User: The target is the bacterial addiction module antitoxin RelB.

Target sequence: MEPHFEILYHPDVPQKDLPRISGVDRSRICRAIEQKLAFFPHEFGAPLRHTLKGYWKLRVGDWRVIYKIQGKTLTILRIGRRREIYGT

Starting minibinder: MTLAERLILMQENGIIDLRQAFRIYRKVTGKSAKQAMEDLREAYIKVIGDPEQGEELYMLLEVVASDENQ

A model of the two together, with the target as the first chain:
């Protein structure tokens, strides 16, 4: 099955984000990108709301992958660890 | 209301985008990229009330700041 989207990476992802992530987590994140986002990014990810409309996130364990979609191109913008949520 | 809070509300209402909010804030305040990102995150959390998306805002501001330095 051919991927529906071409995956691009913002330079900070390989240069800053990925090096600080363990090999196991890095492999899980990369597989999720290749198996989920390259095929059905709108179905597997969640859109950000309000002021961040147009951006998307995919949760992979304790990590989140922030991306945008333009036509058939999907750009990975950041990969970062999930933080505690404030307030209720 | 602080400038950061006003810019977040303008962005929320579609008047400006994230890049514009960052540029205006830095131009007006003269603050570093890092301090501007911290101020805008704090303003977002206060005004919108969503700390998790405030952290996502910060992650996106890091992209904007990196692109501005290229």
């Amino acid at each position: 099955m051919e991927p529906h989207f071409e995956i691009l990476y913002h330079p900070d992802v390989p240069q800053k984000d990925l090096p600080r992530i363990s090999g196991v987590d890095r492999s899980r994140i990369c597989r999720a990108i290749e198996q989920k986002l390259a095929f059905f990014p709108h179905e597997f990810g969640a859109p950000l709301r309000h002021t961040l409309k147009g951006y998307w996130k995919l949760r992979v364990g304790d990590w989140r992958v922030i991306y945008k979609i333009q036509g058939k191109t999907l750009t990975i913008l950041r990969i970062g660890r999930r933080r505690e949520i404030y307030g209720t | 209301m602080t400038l950061a809070e006003r810019l977040i509300l303008m962005q929320e209402n579609g008047i400006i985008d994230l890049r514009q909010a960052f540029r205006i804030y830095r131009k007006v305040t003269g603050k570093s990229a890092k301090q501007a990102m911290e101020d805008l995150r704090e303003a977002y959390i206060k005004v919108i009330g969503d700390p998790e998306q405030g952290e996502e805002l910060y992650m996106l501001l890091e992209v904007v700041a990196s692109d501005e330095n290229q």

Reply: All structures and binding outcomes here are predictions, with no affinity measurements behind them.

User: Binder Gln11 and Glu12 hydrogen-bond to the target's Thr51 backbone, Glu12 also to its His50, while Phe22 makes no steady contact. Does the Gln11Met, Glu12Asn, Phe22Tyr variant outperform the starting design?

Reply: Yes, it is predicted to, and becomes the parent sequence. Met11 grazes target Thr51 and Leu52, Asn12 rests on Thr51, and Tyr22 stays clear. With hydrogen bonds lost, the contacts don't explain the gain.

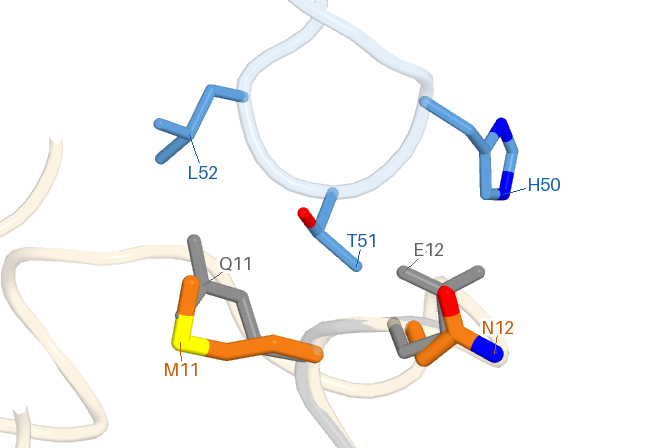
Gln11Met and Glu12Asn near target His50, Thr51 and Leu52, with old side chains gray, new ones orange and target residues blue. Throughout, dashed lines are the polar contacts of just the one model drawn; the discussion ignores those that don't recur across predictions.

User: Binder Glu52, Glu56 and Ser66 pair with target Arg82, Lys57 and Asp12, respectively. How's binding affected by Glu52Ile, Glu56Phe and Ser66Gln?

Reply: Very negatively, in the prediction, and no reliable pose emerges. Replacing two salt-bridging acids with hydrophobic groups probably suits this basic patch poorly.

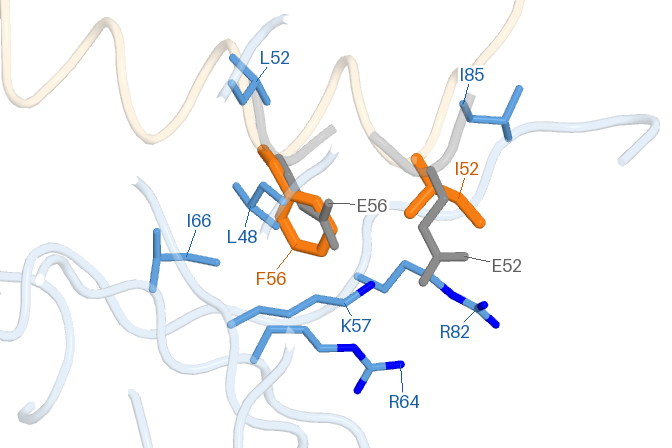
Glu52Ile and Glu56Phe near target Lys57, Arg64 and Arg82.

User: Binder Asn12 rests on target Thr51, and Pro51 has no steady partner. True or false: Asn12Ser with Pro51Leu changes binding very little.

Reply: True, as modelled, so the parent stays. Ser12 keeps the contact and binder Leu51 gains none, leaving the interface much as before.

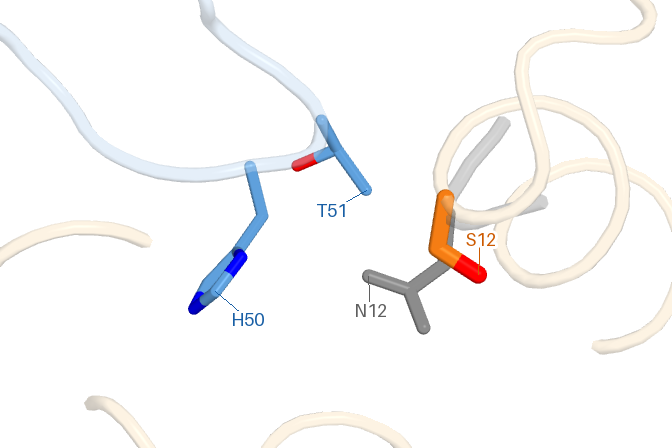
Asn12Ser beside target His50 and Thr51.

User: Binder Gln53 hydrogen-bonds to the target's Arg49 backbone, and Val63 sits against its His10, Leu77 and Arg78. Do Gln53Asp and Val63Ile weaken or strengthen the grip?

Reply: They weaken the predicted grip greatly, leaving the pose uncertain. Aspartate may be too short, or isoleucine too bulky.

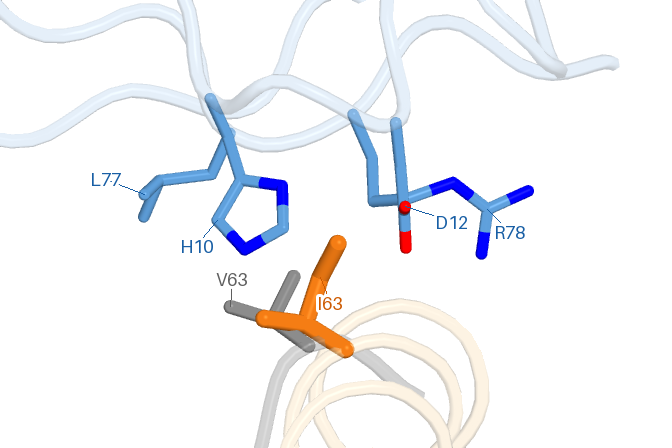
Val63Ile among target His10, Leu77 and Arg78.

User: Binder Gln53 also touches target Leu52, Leu60 nestles against target Leu52, Tyr55 and Ile66, and Glu62 pairs with target Arg78. Would Gln53Phe, Leu60Met and Glu62Gln make a poorer binder?

Reply: Yes, a poorer one is predicted, without a dependable pose. Neutralizing Glu62 removes a salt bridge, and methionine may fit the hydrophobic patch less snugly.

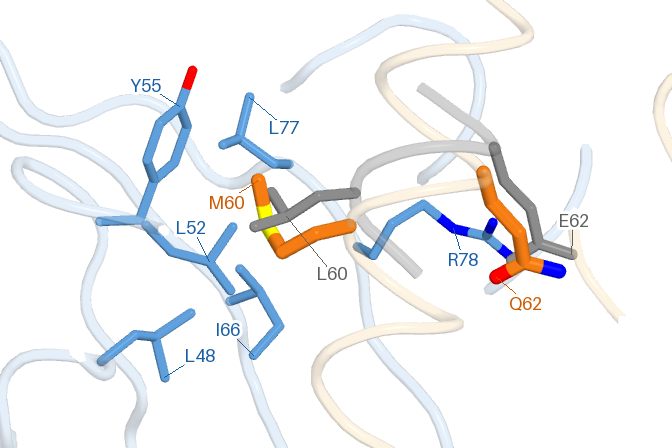
Leu60Met and Glu62Gln near target Leu52, Tyr55, Ile66 and Arg78.

User: Binder Tyr44 leans on target Thr51, Ile45 has no steady contact, and Gln53 bonds to the target's Arg49 backbone. Does the Tyr44Asn, Ile45Val, Gln53Glu variant outperform the parent?

Reply: Yes, it does computationally, and becomes the new parent. Asn44 hydrogen-bonds to target Thr51 and Glu53 to His50, while Val45 stays clear. Binder Ile48 now packs on both of those target residues, though a few contacts elsewhere lapse. A closer polar fit to this loop plausibly helps, but no mutation can be credited alone.

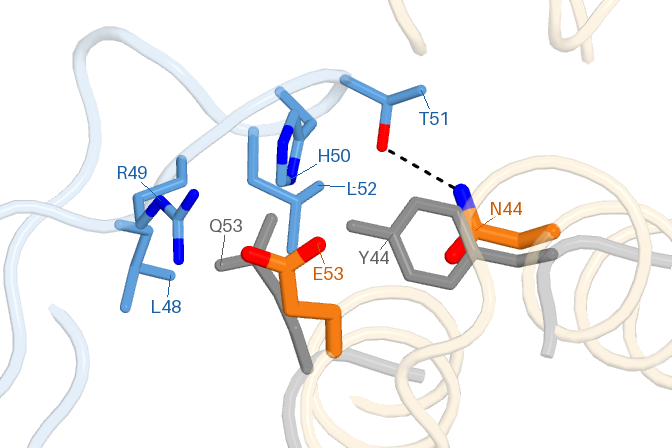
Tyr44Asn and Gln53Glu beside target Arg49, His50 and Thr51.

User: Binder Glu53 bonds to target His50, Leu57 touches target Leu52, and Glu62 pairs with target Arg78. How's binding affected by Glu53Ser, Leu57Phe and Glu62Asp?

Reply: Predicted binding falls sharply. Ser53 only brushes target Leu52, Phe57 contacts Thr51 and Leu52, and Asp62 keeps the salt bridge. Binder Ile48 loses target Thr51, so a disturbed hold on that loop may be responsible.

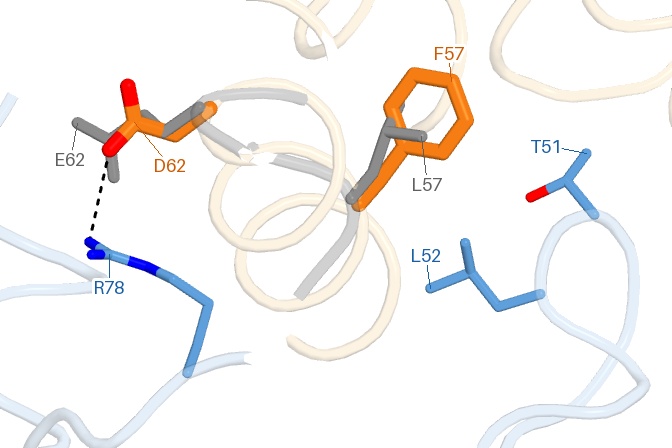
Leu57Phe and Glu62Asp near target Thr51, Leu52 and Arg78.

User: Starting again from Glu53 on target His50 and Glu62 on target Arg78, true or false: Glu53Asn with Glu62Arg changes binding very little.

Reply: False; modelled binding deteriorates. Asn53 hydrogen-bonds to target Thr51 and the Arg49 backbone, but Arg62 puts positive charge beside target Arg78, likely trading attraction for repulsion.

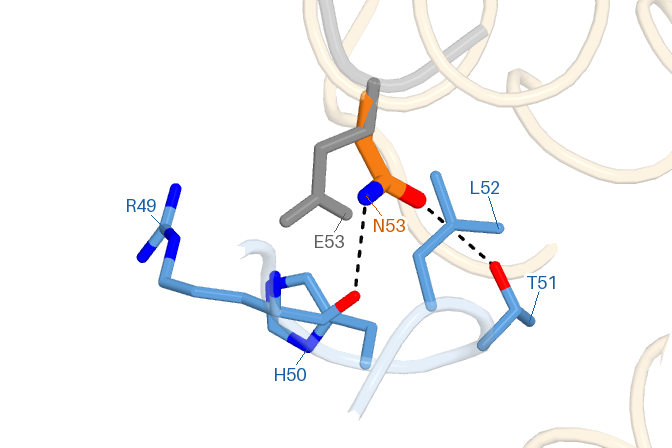
Glu53Asn beside target Arg49, His50 and Thr51.

User: Binder Ile8 grazes target Thr51, Ile48 covers target His50 and Thr51, and Val63 meets target His10 and Arg78. Do Ile8Leu, Ile48Thr and Val63Tyr weaken or strengthen the grip?

Reply: They are expected to weaken it severely, and no convincing pose appears. Tyrosine may overfill valine's space, while threonine offers less hydrophobic surface.

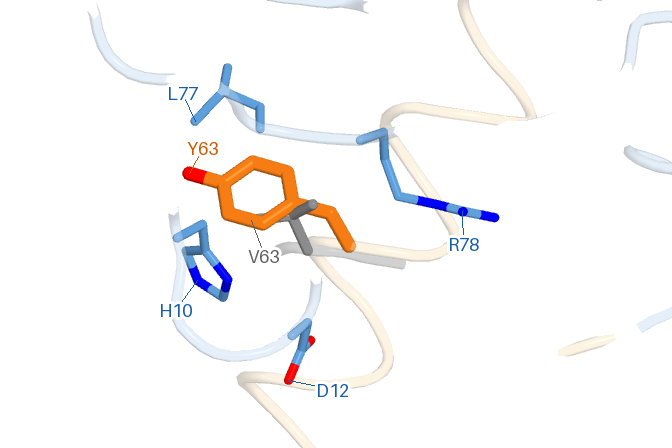
Val63Tyr among target His10, Leu77 and Arg78.

User: Binder Glu53 bonds to target His50, Glu55 skims target Arg64 and Arg83, and Asp67 bonds to target His10. Would Glu53Met, Glu55Asp and Asp67Tyr make a poorer binder?

Reply: Yes, a much poorer one by prediction. Met53 and Tyr67 touch their target histidines without hydrogen bonds, and Asp55 hardly reaches Arg64. Binder Ser66 switches from target Asp12 to His10. Packing apparently cannot replace the polar pairings.

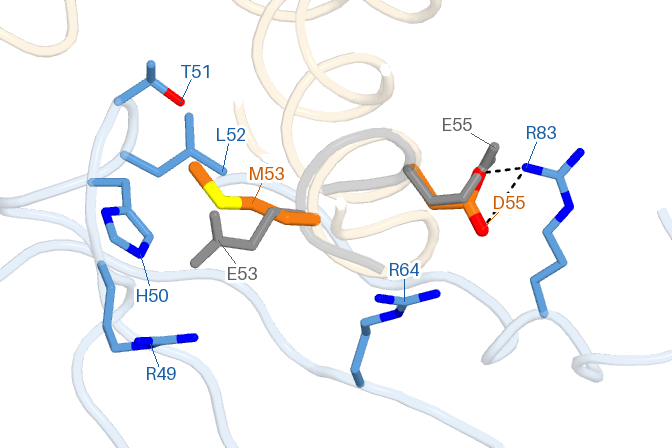
Glu53Met and Glu55Asp near target His50, Arg64 and Arg83.

User: Binder Met11 rests on target Thr51, Glu53 bonds to target His50, and Glu55 skims target Arg64 and Arg83. Does the Met11Val, Glu53Leu, Glu55Asn variant outperform the parent?

Reply: No, it is predicted to underperform badly, with no trustworthy pose. Leucine cannot make the His50 hydrogen bond, and losing two acids may reduce attraction to this basic surface.

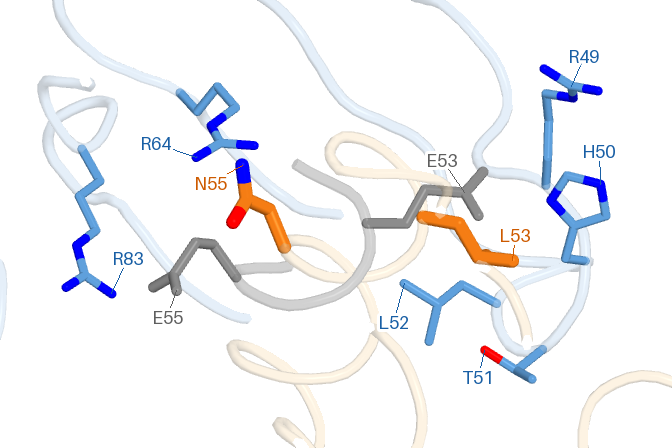
Glu53Leu and Glu55Asn, overlaid on the earlier design's pose, near target His50, Arg64 and Arg83.

User: Binder Ile48 covers target His50 and Thr51, while Glu62 and Val63 both meet target Arg78. How's binding affected by Ile48Met, Glu62Lys and Val63Ile?

Reply: Very negatively, as computed. Met48 loses target Thr51, and Lys62 brings like charge to Arg78, probably repelling it. Ile63 adds contact with target Leu77, yet the combination still fails.

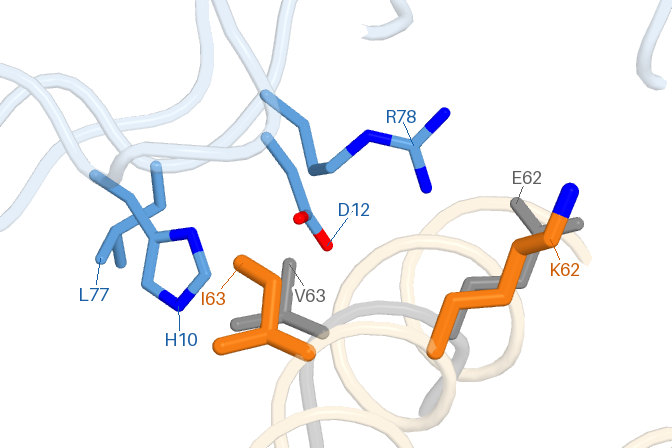
Glu62Lys and Val63Ile near target His10, Leu77 and Arg78.

User: Binder Val28 and Arg41 make no steady target contact. True or false: Val28Glu with Arg41Ala changes binding very little.

Reply: False; predicted binding improves, and this becomes the parent. Neither new residue has a steady partner, so their contacts don't explain it. A more negative binder may simply suit this basic site.

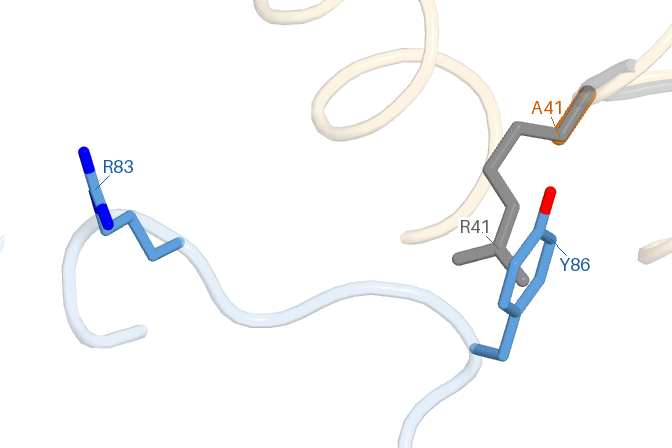
Arg41Ala shown with target Arg83 and Tyr86.

User: Binder Ile8 grazes target Thr51, Asn44 hydrogen-bonds to it, and Ile48 covers it and target His50. Do Ile8Ser, Asn44Ser and Ile48His weaken or strengthen the grip?

Reply: They weaken the modelled grip markedly. Both serines scarcely reach target Thr51, and His48 touches only His50. Releasing Thr51 is the likely cost.

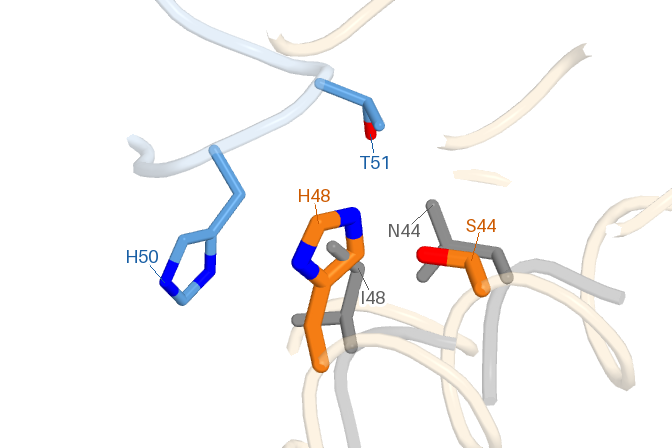
Asn44Ser and Ile48His beside target His50 and Thr51.

User: Binder Glu38 has no steady partner, Glu53 bonds to target His50, and Glu56 bridges target Lys57 and Arg64. Would Glu38Val, Glu53Tyr and Glu56Lys make a poorer binder?

Reply: Yes, a far poorer one is predicted, and its pose is unresolved. Three acids disappear, and Lys56 would presumably face two positive charges.

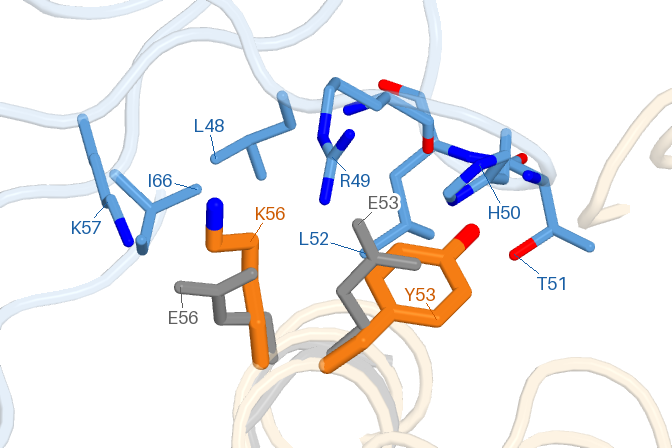
Glu53Tyr and Glu56Lys, overlaid on the earlier design's pose, near target His50 and Lys57.

User: Binder Ile48 and Glu53 meet target His50, while Glu55 now pairs with target Arg64 and bonds to the Arg83 backbone. Does the Ile48Phe, Glu53Ala, Glu55Arg variant outperform the parent?

Reply: No, it underperforms in the prediction. Phe48 keeps contact with target His50 and Thr51, but Ala53 loses the hydrogen bond, and Arg55 lies on target Tyr86, close to positive Arg64. Those polar penalties probably outweigh the added packing.

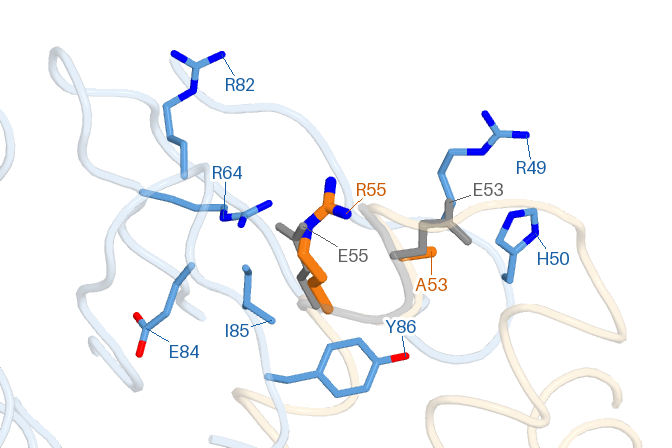
Glu53Ala and Glu55Arg near target His50, Arg64 and Tyr86.

User: Which design is best overall, and what does this target want?

Reply: The best carries Gln11Met, Glu12Asn, Phe22Tyr, Val28Glu, Arg41Ala, Tyr44Asn, Ile45Val and Gln53Glu. It is predicted to bind far better than the start, with a confidently modelled interface.

Final sequence: MTLAERLILMMNNGIIDLRQAYRIYRKETGKSAKQAMEDLAEANVKVIGDPEEGEELYMLLEVVASDENQ

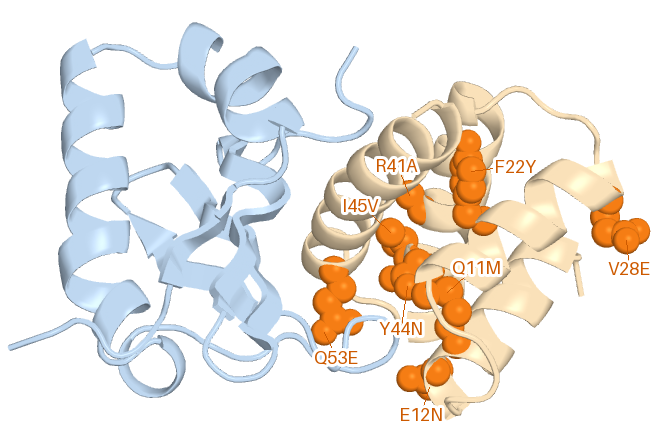
The final complex, with the target pale blue, the binder pale orange and side chains differing from the start as orange spheres.

The predictions favor a fourth helix combining acidic and hydrophobic side chains. Binder Glu52, Glu55 and Glu56 meet the target's Lys57 and Arg64 patch, Glu62 meets its Arg78, and the preceding loop's Asp50 meets its Arg49. Binder Leu57, Met59 and Leu60 cover the patch around target Leu52 and Ile66, with compact Val63 against target His10.

The target's His50 and Thr51 appear to prefer hydrogen bonds from binder Glu53 and Asn44, plus packing from Ile48. Binder Ser66 and Asp67 supply polar partners for target Asp12 and His10.

Since mutations come in groups, individual preferences remain inferences. The predictions favor avoiding positive charge at binder positions 55, 56 and 62, extra bulk at 63, and replacements for Glu53 or Ile48.